# Fitting a nanobody to a tryptophan-rich site on a Vibrio nuclease

A loop tryptophan, with its broad, flat indole ring, is the landmark of this site on a GIY-YIG nuclease family protein from Vibrio. Around it lie other tryptophans and several acidic and amide side chains.

Target sequence, possibly one domain of the protein: MQLLDEEWKGWSEWYRLTEVDLRAIPTDVAGTYIIACNESLSRAHGADDQGVLDIGESGNLRGRIRAFKRCATGESKKGHMAGWRYFSLGYHEIHPFESLWVCYRICDDKDAAYREEGRLLRAYVEQHYELPPLNYKFNWSQSESKKEAV

Starting nanobody (VHH): DVQLVESGGGLVQPGGSLRLSCAASGFTVNDYTMGWFRQAPGKEREFIGAIIGGLNFTYYAVSEKGRFTISRDNSKNTLYLQMNSLRPEDTAVYYCAAEVKPRPSSDEDEYDYWGQGTLVTVSS

The two are predicted to dock like this:
């Protein structure tokens, strides 16, 4: 997905999921995150050289990333659908958990996090014509009113 | 001793393509965030894009919208900038730079190491 440099302002460094210190994220703050692997991913109309596996948001960013880790390692079947899809669909056999990275942005509230997720998913779909592999639902927040009028 | 050496600059016609290389020594390019910058005559140095160390995740500035592609060849310890559909406005000295932290940064002050630059001239 292609974003302008000012659109990355306020985003964290990239952390390996095995090394990320979730205590650096305050409890009960909203935010948006990206999970990427260190390899190119095959897409229906080409390749995703950025390796984006999942784009998500939460009103509790720390808890959401923790839930991804627990599901992605097989410790839980619930709490994070994309994390469970990573494990249950066998992505961990191709892209090991140790090769996964996370980047996140703390947002003012849940609505801001949801809009940021929608913006990222739109940018991804505009380039790749499908959602990231672990995403299963598109975010309509920025265009919902026009489409629902039909 | 850390060193970055750009090459591949030269004269090219509008609409043409050019691939710049940045050979690194004294460190492994995959361990660093590697960036490209350029400076046109009389202008401030501007960010083009970067590739995150340990990932293939790339960031691009502003007006370059799909004309430029950053890649890395770890076996040759070399960073690349592929430039397509070149315009006279792309005439500049092009620099590669390296930063230790894996972060999306367009601020040149965040980059620790710099090459000498290679001149690209786009003219008929």
């Amino acid at each position: 997905m292609q974003l302008l440099d000012e659109e990355w302002k306020g985003w964290s460094e990239w952390y390996r999921l095995t090394e990320v210190d979730l205590r650096a994220i305050p409890t009960d703050v909203a935010g948006t995150y990206i999970i990427a692997c260190n390899e190119s991913l095959s897409r229906a109309h080409g390749a995703d050289d950025q390796g984006v596996l999942d784009i998500g948001e939460s009103g509790n960013l720390r808890g959401r990333i923790r839930a991804f880790k627990r599901c992605a390692t097989g410790e839980s079947k619930k709490g994070h659908m994309a994390g469970w899809r990573y494990f249950s669909l066998g992505y961990h056999e191709i892209h090991p958990f140790e090769s996964l990275w996370v980047c996140y942005r703390i947002c003012d509230d849940k609505d801001a996090a949801y809009r940021e997720e929608g913006r990222l998913l739109r940018a991804y779909v505009e380039q790749h014509y499908e959602l990231p592999p672990l995403n299963y639902k598109f975010n309509w927040s920025q265009s919902e009113s026009k489409k629902e009028a039909v | 001793d850390v060193q970055l050496v750009e090459s591949g600059g030269g004269l090219v016609q509008p609409g043409g393509s050019l691939r710049l290389s940045c050979a690194a020594s004294g460190f492994t390019v995959n361990d660093y965030t590697m960036g490209w910058f350029r400076q046109a005559p009389g202008k401030e140095r501007e960010f083009i894009g970067a590739i995150i160390g340990g990932l293939n995740f790339t960031y691009y500035a502003v007006s370059e919208k799909g004309r430029f592609t950053i890649s890395r060849d770890n076996s040759k310890n070399t960073l690349y900038l592929q430039m397509n559909s070149l315009r006279p406005e792309d005439t500049a000295v092009y620099y590669c730079a390296a930063e230790v932290k894996p972060r999306p940064s367009s601020d040149e002050d965040e980059y620790d190491y710099w090459g000498q630059g290679t001149l690209v001239t786009v003219s008929s």

Residues are numbered sequentially along each chain, without an antibody numbering scheme. Every structure here is predicted, and each mutation's effect is inferred from a computed assessment of the interface, not measured.

The landmark is target W14. At the start, the binder's CDR2 loop surrounds it with I52, L55 and F57, and hydrogen-bonds to it through Y59. From CDR3, P102 pairs its backbone with that of target W14, K101 forms a salt bridge with target E13, and P104 and S106 meet the target's helical W8 and D5, respectively. Each trial begins from the best design so far.

## 1. F57->Y, R103->L, P104->A

With F57->Y in CDR2 and R103->L and P104->A in CDR3, the design ranks far worse than the start. Originally, F57 lies against target W8, W14, Q50 and V52, R103 against target E13, and P104 against target W8. The variant cannot be placed reliably, so its contacts are unknown. Disturbing both loops together may remove too much support.

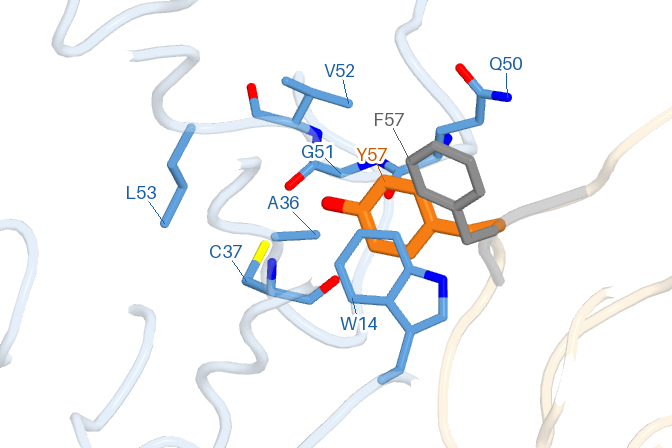
F57->Y laid onto the earlier pose, with the old side chain gray, the new one orange and target residues, including W14, Q50 and V52, blue. The close-ups each come from a single predicted structure, whose polar contacts are dashed; only those that persist from model to model count as bonds in the text.

## 2. F57->M, Y59->N, R103->E

Combining F57->M, Y59->N and R103->E also ranks far below the start. These mutations remove two aromatic rings that met target W8 and W14, and put an acid where arginine touched target E13. Lost packing and charge repulsion are plausible costs, but there is no trustworthy pose to check them against.

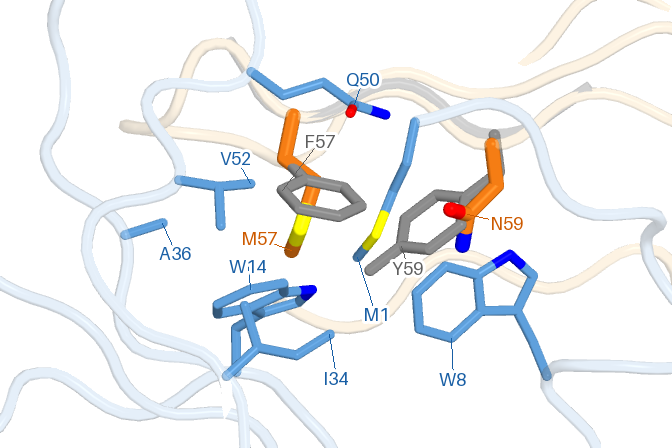
F57->M and Y59->N laid onto the earlier pose, near target W8, W14, Q50 and V52.

## 3. P102->L

The single CDR3 mutation P102->L ranks better and is carried forward. Leucine keeps the backbone pairing with target W14 and the contact with target W101, and its backbone gains a hydrogen bond to target E13. Proline's packing on W14 disappears, as does the salt bridge from binder K101.

Proline has no backbone NH to donate. Leucine probably helps by supplying one while still offering a hydrophobic side chain to the target's W101.

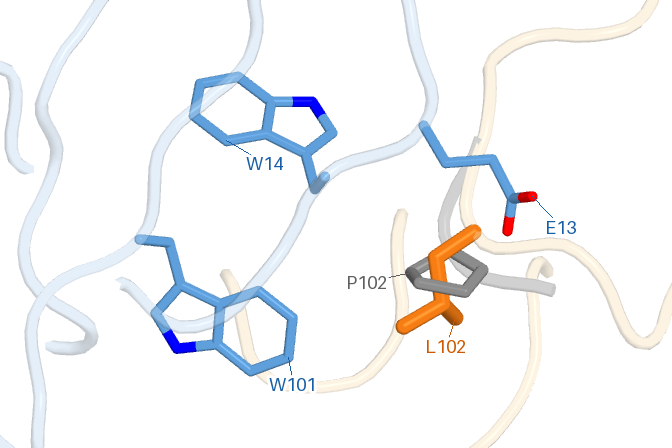
P102->L beside target E13, W14 and W101.

## 4. T58->K, P104->I, E110->D

Together, T58->K in CDR2 and P104->I and E110->D in CDR3 rank better, and all are kept. Where T58 had come to merely graze target Q50, the backbone of K58 hydrogen-bonds to it. I104 takes over proline's place on target W8, and position 110 has no steady contact before or after.

Binder Y59 and Y60 also gain contacts with target Q2, and Y59 bonds to the backbone of target D5. Isoleucine's branched hydrocarbon may suit the W8 ring, though no mutation is isolated here.

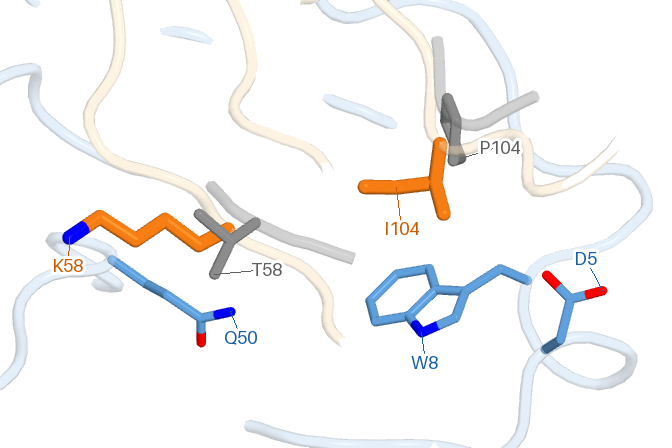
P104->I and T58->K with target D5, W8 and Q50.

## 5. L55->I, L102->G, S106->P

The variant carrying L55->I, L102->G and S106->P ranks much worse than the best design so far. I55 retains leucine's contacts with target W14, N38 and W101. In CDR3, however, G102 lets go of target E13, W14 and W101, and P106 loses serine's hydrogen bond to target D5. The pose shifts, and binder Y59 leaves target Q2 and D5. Glycine has a backbone NH too, but may be too flexible to hold it in place.

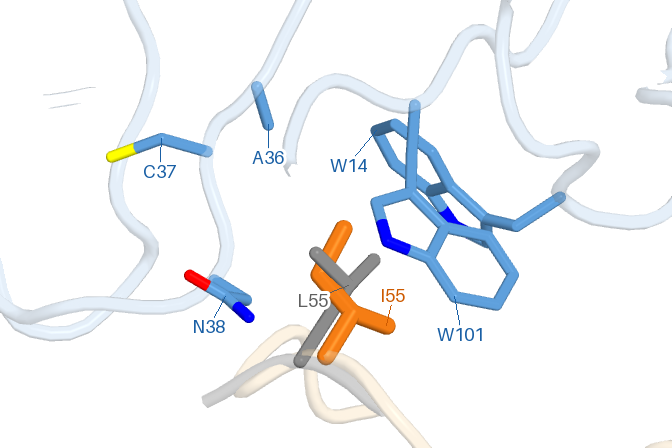
L55->I among target W14, N38 and W101.

## 6. I52->V

Shortening a CDR2 side chain with I52->V leaves the ranking about the same, so isoleucine stays. Both residues rest on target W14, which suggests that isoleucine's extra carbon adds little.

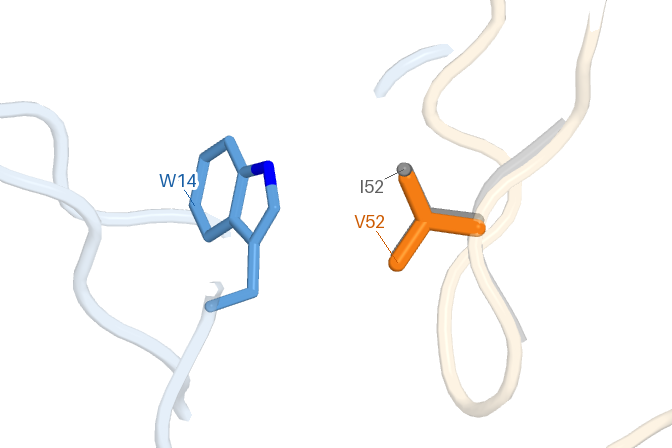
I52->V next to target W14.

## 7. V100->K, S106->M

The CDR3 pair V100->K and S106->M ranks better and joins the best design so far. Position 100 makes no steady target contact in either form. S106 had hydrogen-bonded to target D5; M106 bonds to it through the backbone and also packs against it, while binder Y59 gives up its contacts with target Q2 and D5. Methionine's long, flexible side chain may cover this surface more fully, although an indirect contribution from K100 remains possible.

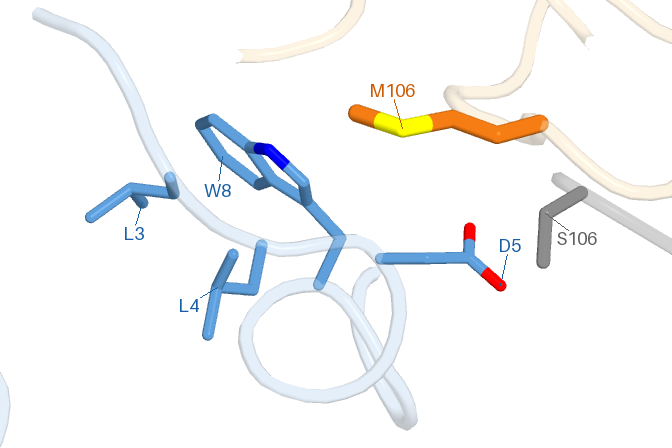
S106->M alongside target L3, L4, D5 and W8.

## 8. I52->V, S105->A

Pairing I52->V with S105->A ranks roughly level with the best design so far, and neither is adopted. V52 again touches target W14, while A105 loses serine's faint contact with target D5. Backbone hydrogen bonds from binder Y60 to target Q2 and from binder M106 to target D5 vanish, so neither seems decisive here.

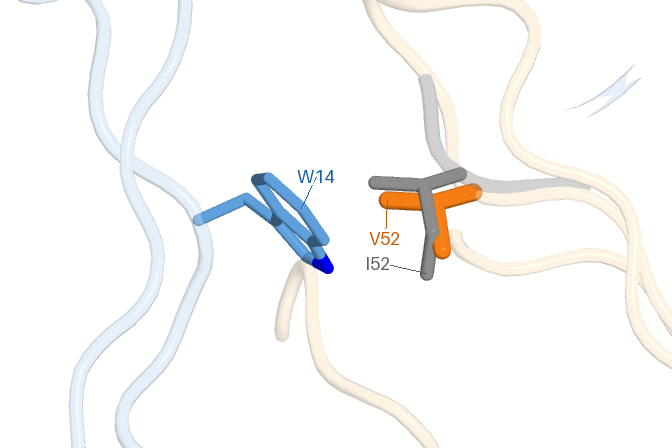
I52->V with target W14.

## 9. G53->N, L102->M

G53->N in CDR2 with L102->M in CDR3 ranks far worse. M102 preserves leucine's contacts and adds packing on target W14, whereas N53 loses glycine's light touch on target W101. The pose moves: binder L55 trades target N38 for A36, and binder M106 leaves target D5 as Y59 returns to it.

The contacts at 102 do not explain the drop. CDR2 may need glycine's small size or backbone freedom, but the two mutations cannot be separated.

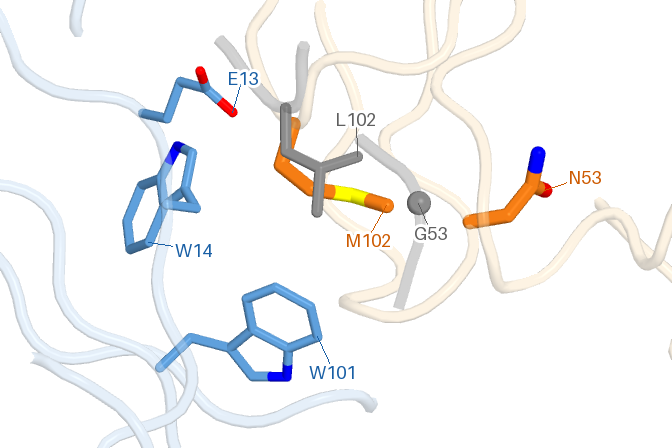
L102->M and G53->N around target E13, W14 and W101.

## 10. E99->N, S105->A, D107->S

With E99->N, S105->A and D107->S in CDR3, the design ranks better, and all three go forward. Their own contacts hardly change: position 99 has no steady partner, and 105 and 107 still only brush target D5. Elsewhere, binder framework residue V62 settles onto target L3 and L4, while binder Y60 loses its bond to target Q2.

Removing two negative charges may ease the approach to an acidic site, even though binder D110 now sits near the like-charged target D5.

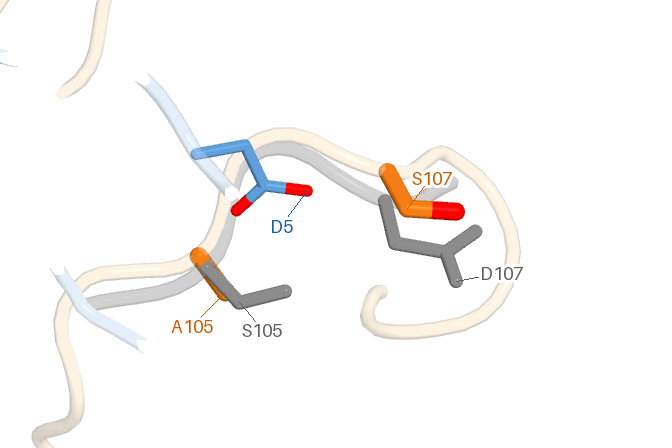
D107->S and S105->A near target D5.

## 11. K58->T, I104->K, A105->S

The set K58->T, I104->K and A105->S ranks far below the best design so far. In that design, K58 packs against target D49 and pairs with its backbone, and I104 spans target W8 and W14. T58 keeps only the bond to target Q50. K104 holds W8 and bonds to the backbone of target L4, but loses W14, and S105 has no steady contact.

Binder V62 and M106 also lose their packing on the target's leucines. A charged residue may be a poor bridge between two indole rings.

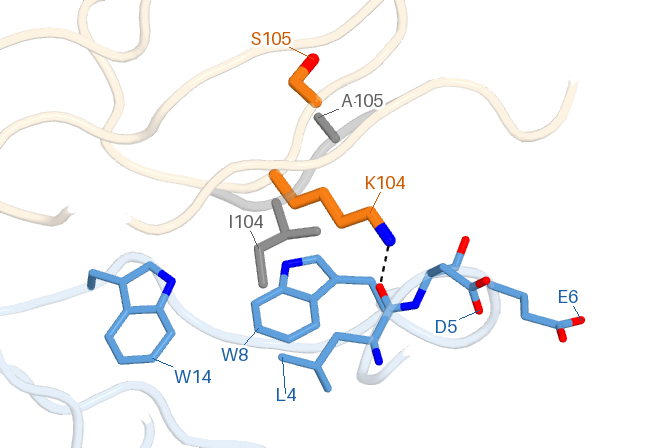
I104->K and A105->S with target L4, D5, W8 and W14.

## 12. K58->T, I104->S, M106->S

Introducing small polar residues through K58->T, I104->S and M106->S makes the design rank much worse. Each position loses a target partner: D49 for 58, W14 for 104 and L4 for 106. Binder V62 also slips off target L3. S106 still hydrogen-bonds to target D5, which apparently cannot make up for the lost packing.

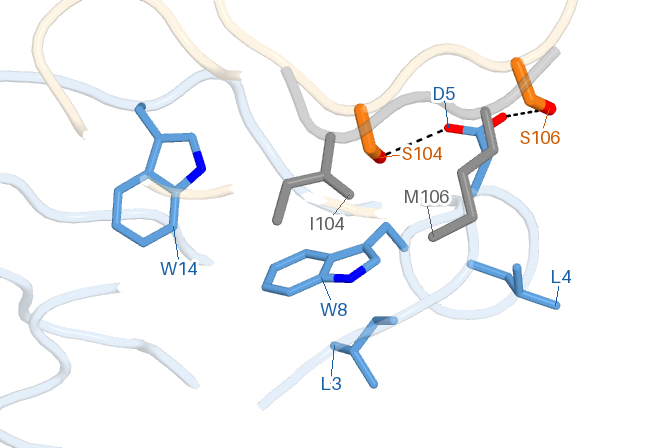
M106->S and I104->S beside target L4, D5, W8 and W14.

## 13. L102->G, I104->P, A105->S

Changing CDR3 by L102->G, I104->P and A105->S gives a far worse ranking. G102 only skims target E13 and W14, without leucine's hydrogen bonds or its contact with target W101. P104 reaches target W8 alone, and S105 drifts from target D5. New contacts with target M1 and Q2 accompany losses at L3 and L4. As in trial 5, glycine seems unable to keep this stretch of backbone seated.

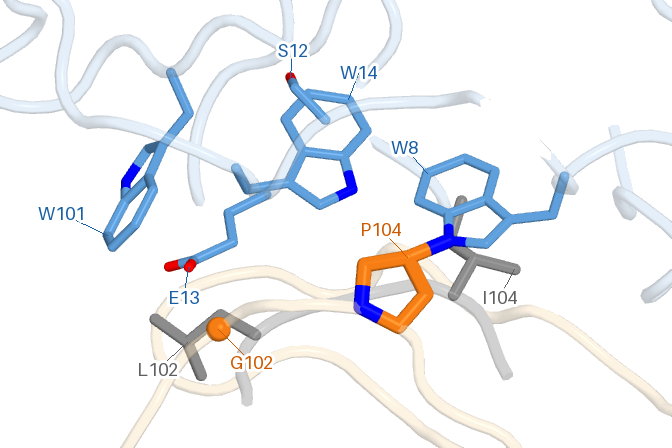
L102->G and I104->P with target W8, E13, W14 and W101.

## 14. I52->L, F57->Y, M106->V

The combination I52->L, F57->Y and M106->V ranks far worse. L52 still meets target W14, and Y57 keeps target W14 and Q50 while adding W8, so the CDR2 contacts offer no clear explanation. The shorter V106 touches target D5 but loses the hydrogen bond to it and the packing on target L4. Binder V62 also leaves target L3 and L4, making that hydrophobic patch a possible source of the loss.

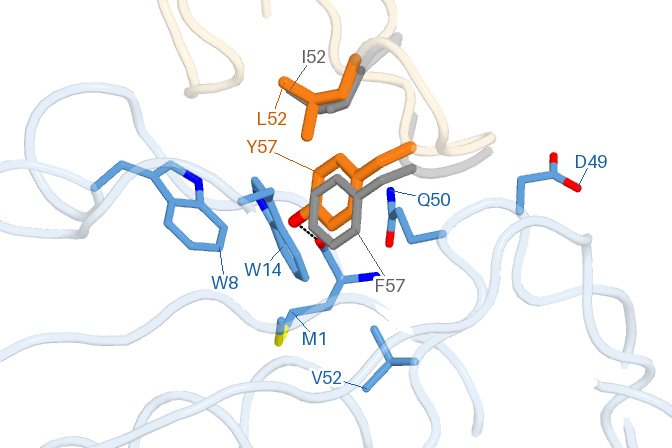
F57->Y and I52->L among target W8, W14, Q50 and V52.

## 15. I104->F, M106->K

With I104->F and M106->K, the design ranks much worse. F104 keeps target W8 and W14 and reaches target L4 as well. K106 makes only glancing contact with target L4, D5 and E6, and binder V62 loses both target leucines. Lysine forms no salt bridge despite the nearby acids. It may replace methionine's packing poorly, or the larger ring at 104 may displace its neighbours.

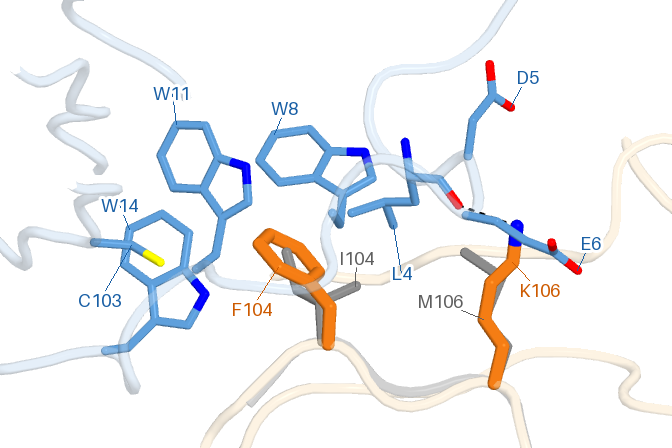
I104->F and M106->K near target L4, D5, E6, W8 and W14.

## 16. M106->P

On its own, M106->P ranks worse. Proline still lies against target D5 but loses the backbone hydrogen bond and the contact with target L4, consistent with its missing NH and short reach. Binder V62 moves from target L3 and L4 to Q2, where binder Y60 regains a bond. The like-charge pairing of binder D110 with target D5 is relieved, yet this evidently does not compensate.

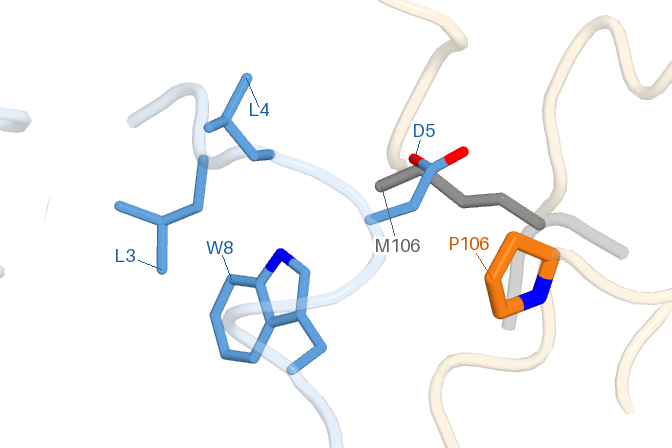
M106->P alongside target L3, L4, D5 and W8.

## 17. I52->L, L55->S, R103->Y

A variant with I52->L, L55->S and R103->Y ranks far worse. Beforehand, I52 touches target W14, L55 nestles among target W14, N38 and W101, and R103 lies against target E13. No dependable pose emerges afterwards. Serine would probably leave the space between the tryptophans poorly filled, but either other mutation could contribute.

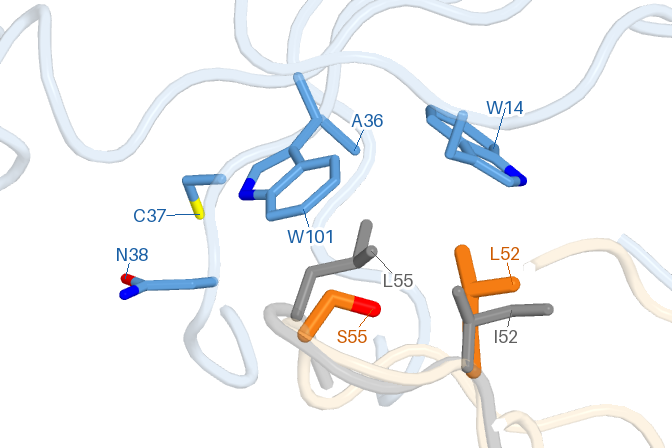
L55->S and I52->L laid onto the earlier pose, near target W14, N38 and W101.

## 18. K58->T, I104->T, M106->S

Together, K58->T, I104->T and M106->S rank far below the best design so far. As in trial 12, these positions lose target D49, W14 and L4, respectively, and binder V62 loses target L3. Threonine branches like isoleucine but is shorter and polar, so branching alone appears insufficient to span the two tryptophans.

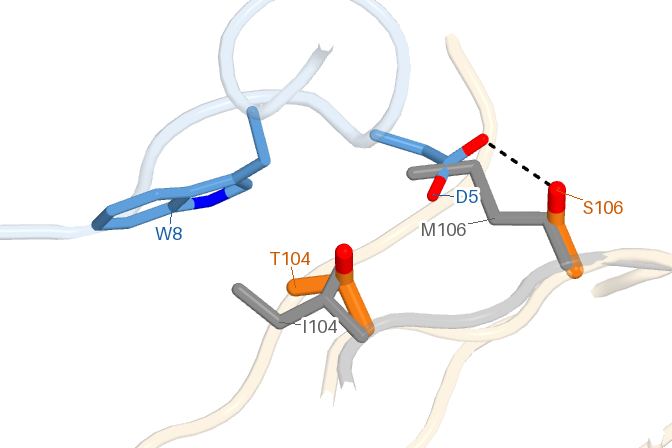
M106->S and I104->T near target D5 and W8, with the old binder laid onto the new pose.

## The resulting design

The overall best is the design from trial 10, which ranks far better than the start and has a confidently predicted interface. It carries T58->K, E99->N, V100->K, P102->L, P104->I, S105->A, S106->M, D107->S and E110->D.

Final sequence: DVQLVESGGGLVQPGGSLRLSCAASGFTVNDYTMGWFRQAPGKEREFIGAIIGGLNFKYYAVSEKGRFTISRDNSKNTLYLQMNSLRPEDTAVYYCAANKKLRIAMSEDDYDYWGQGTLVTVSS

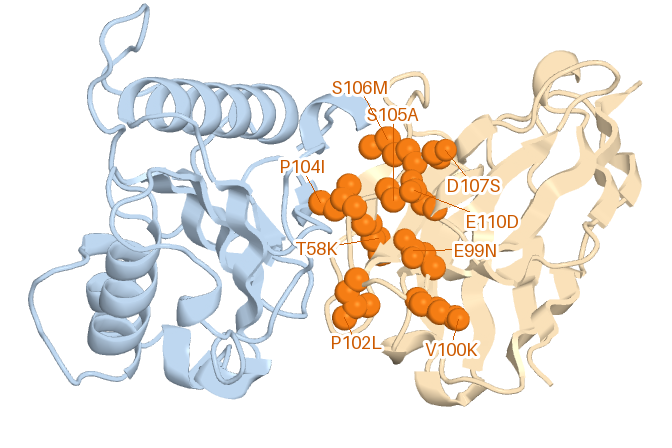
The whole final complex, with the target pale blue, the binder pale orange and side chains that differ from the start as orange spheres.

## What this target wants from a binder

The predictions favor hydrophobic cover around target W14, edged with backbone hydrogen bonds. In CDR2, that cover comes from isoleucine or valine at 52, leucine at 55 and phenylalanine at 57, while K58 holds target D49 and Q50. In CDR3, the favored residues are leucine at 102, bonding to target E13 and W14 while resting on W101; isoleucine at 104, bridging target W8 and W14; and methionine at 106, reaching target L4 and D5. Framework V62 extends the cover to target L3 and L4. Single mutations support the choices at 52, 102 and 106, while the rest depend on contacts and combined changes.

The predictions also lean toward a less acidic CDR3. They disfavor proline at 102 or 106, along with combinations that put glycine at 102, a polar or aromatic residue at 104, or a short or charged one at 106, or that replace G53, L55, F57 or K58. An added contact is not expected to strengthen binding if it pulls the binder away from the target's tryptophans or N-terminal leucines.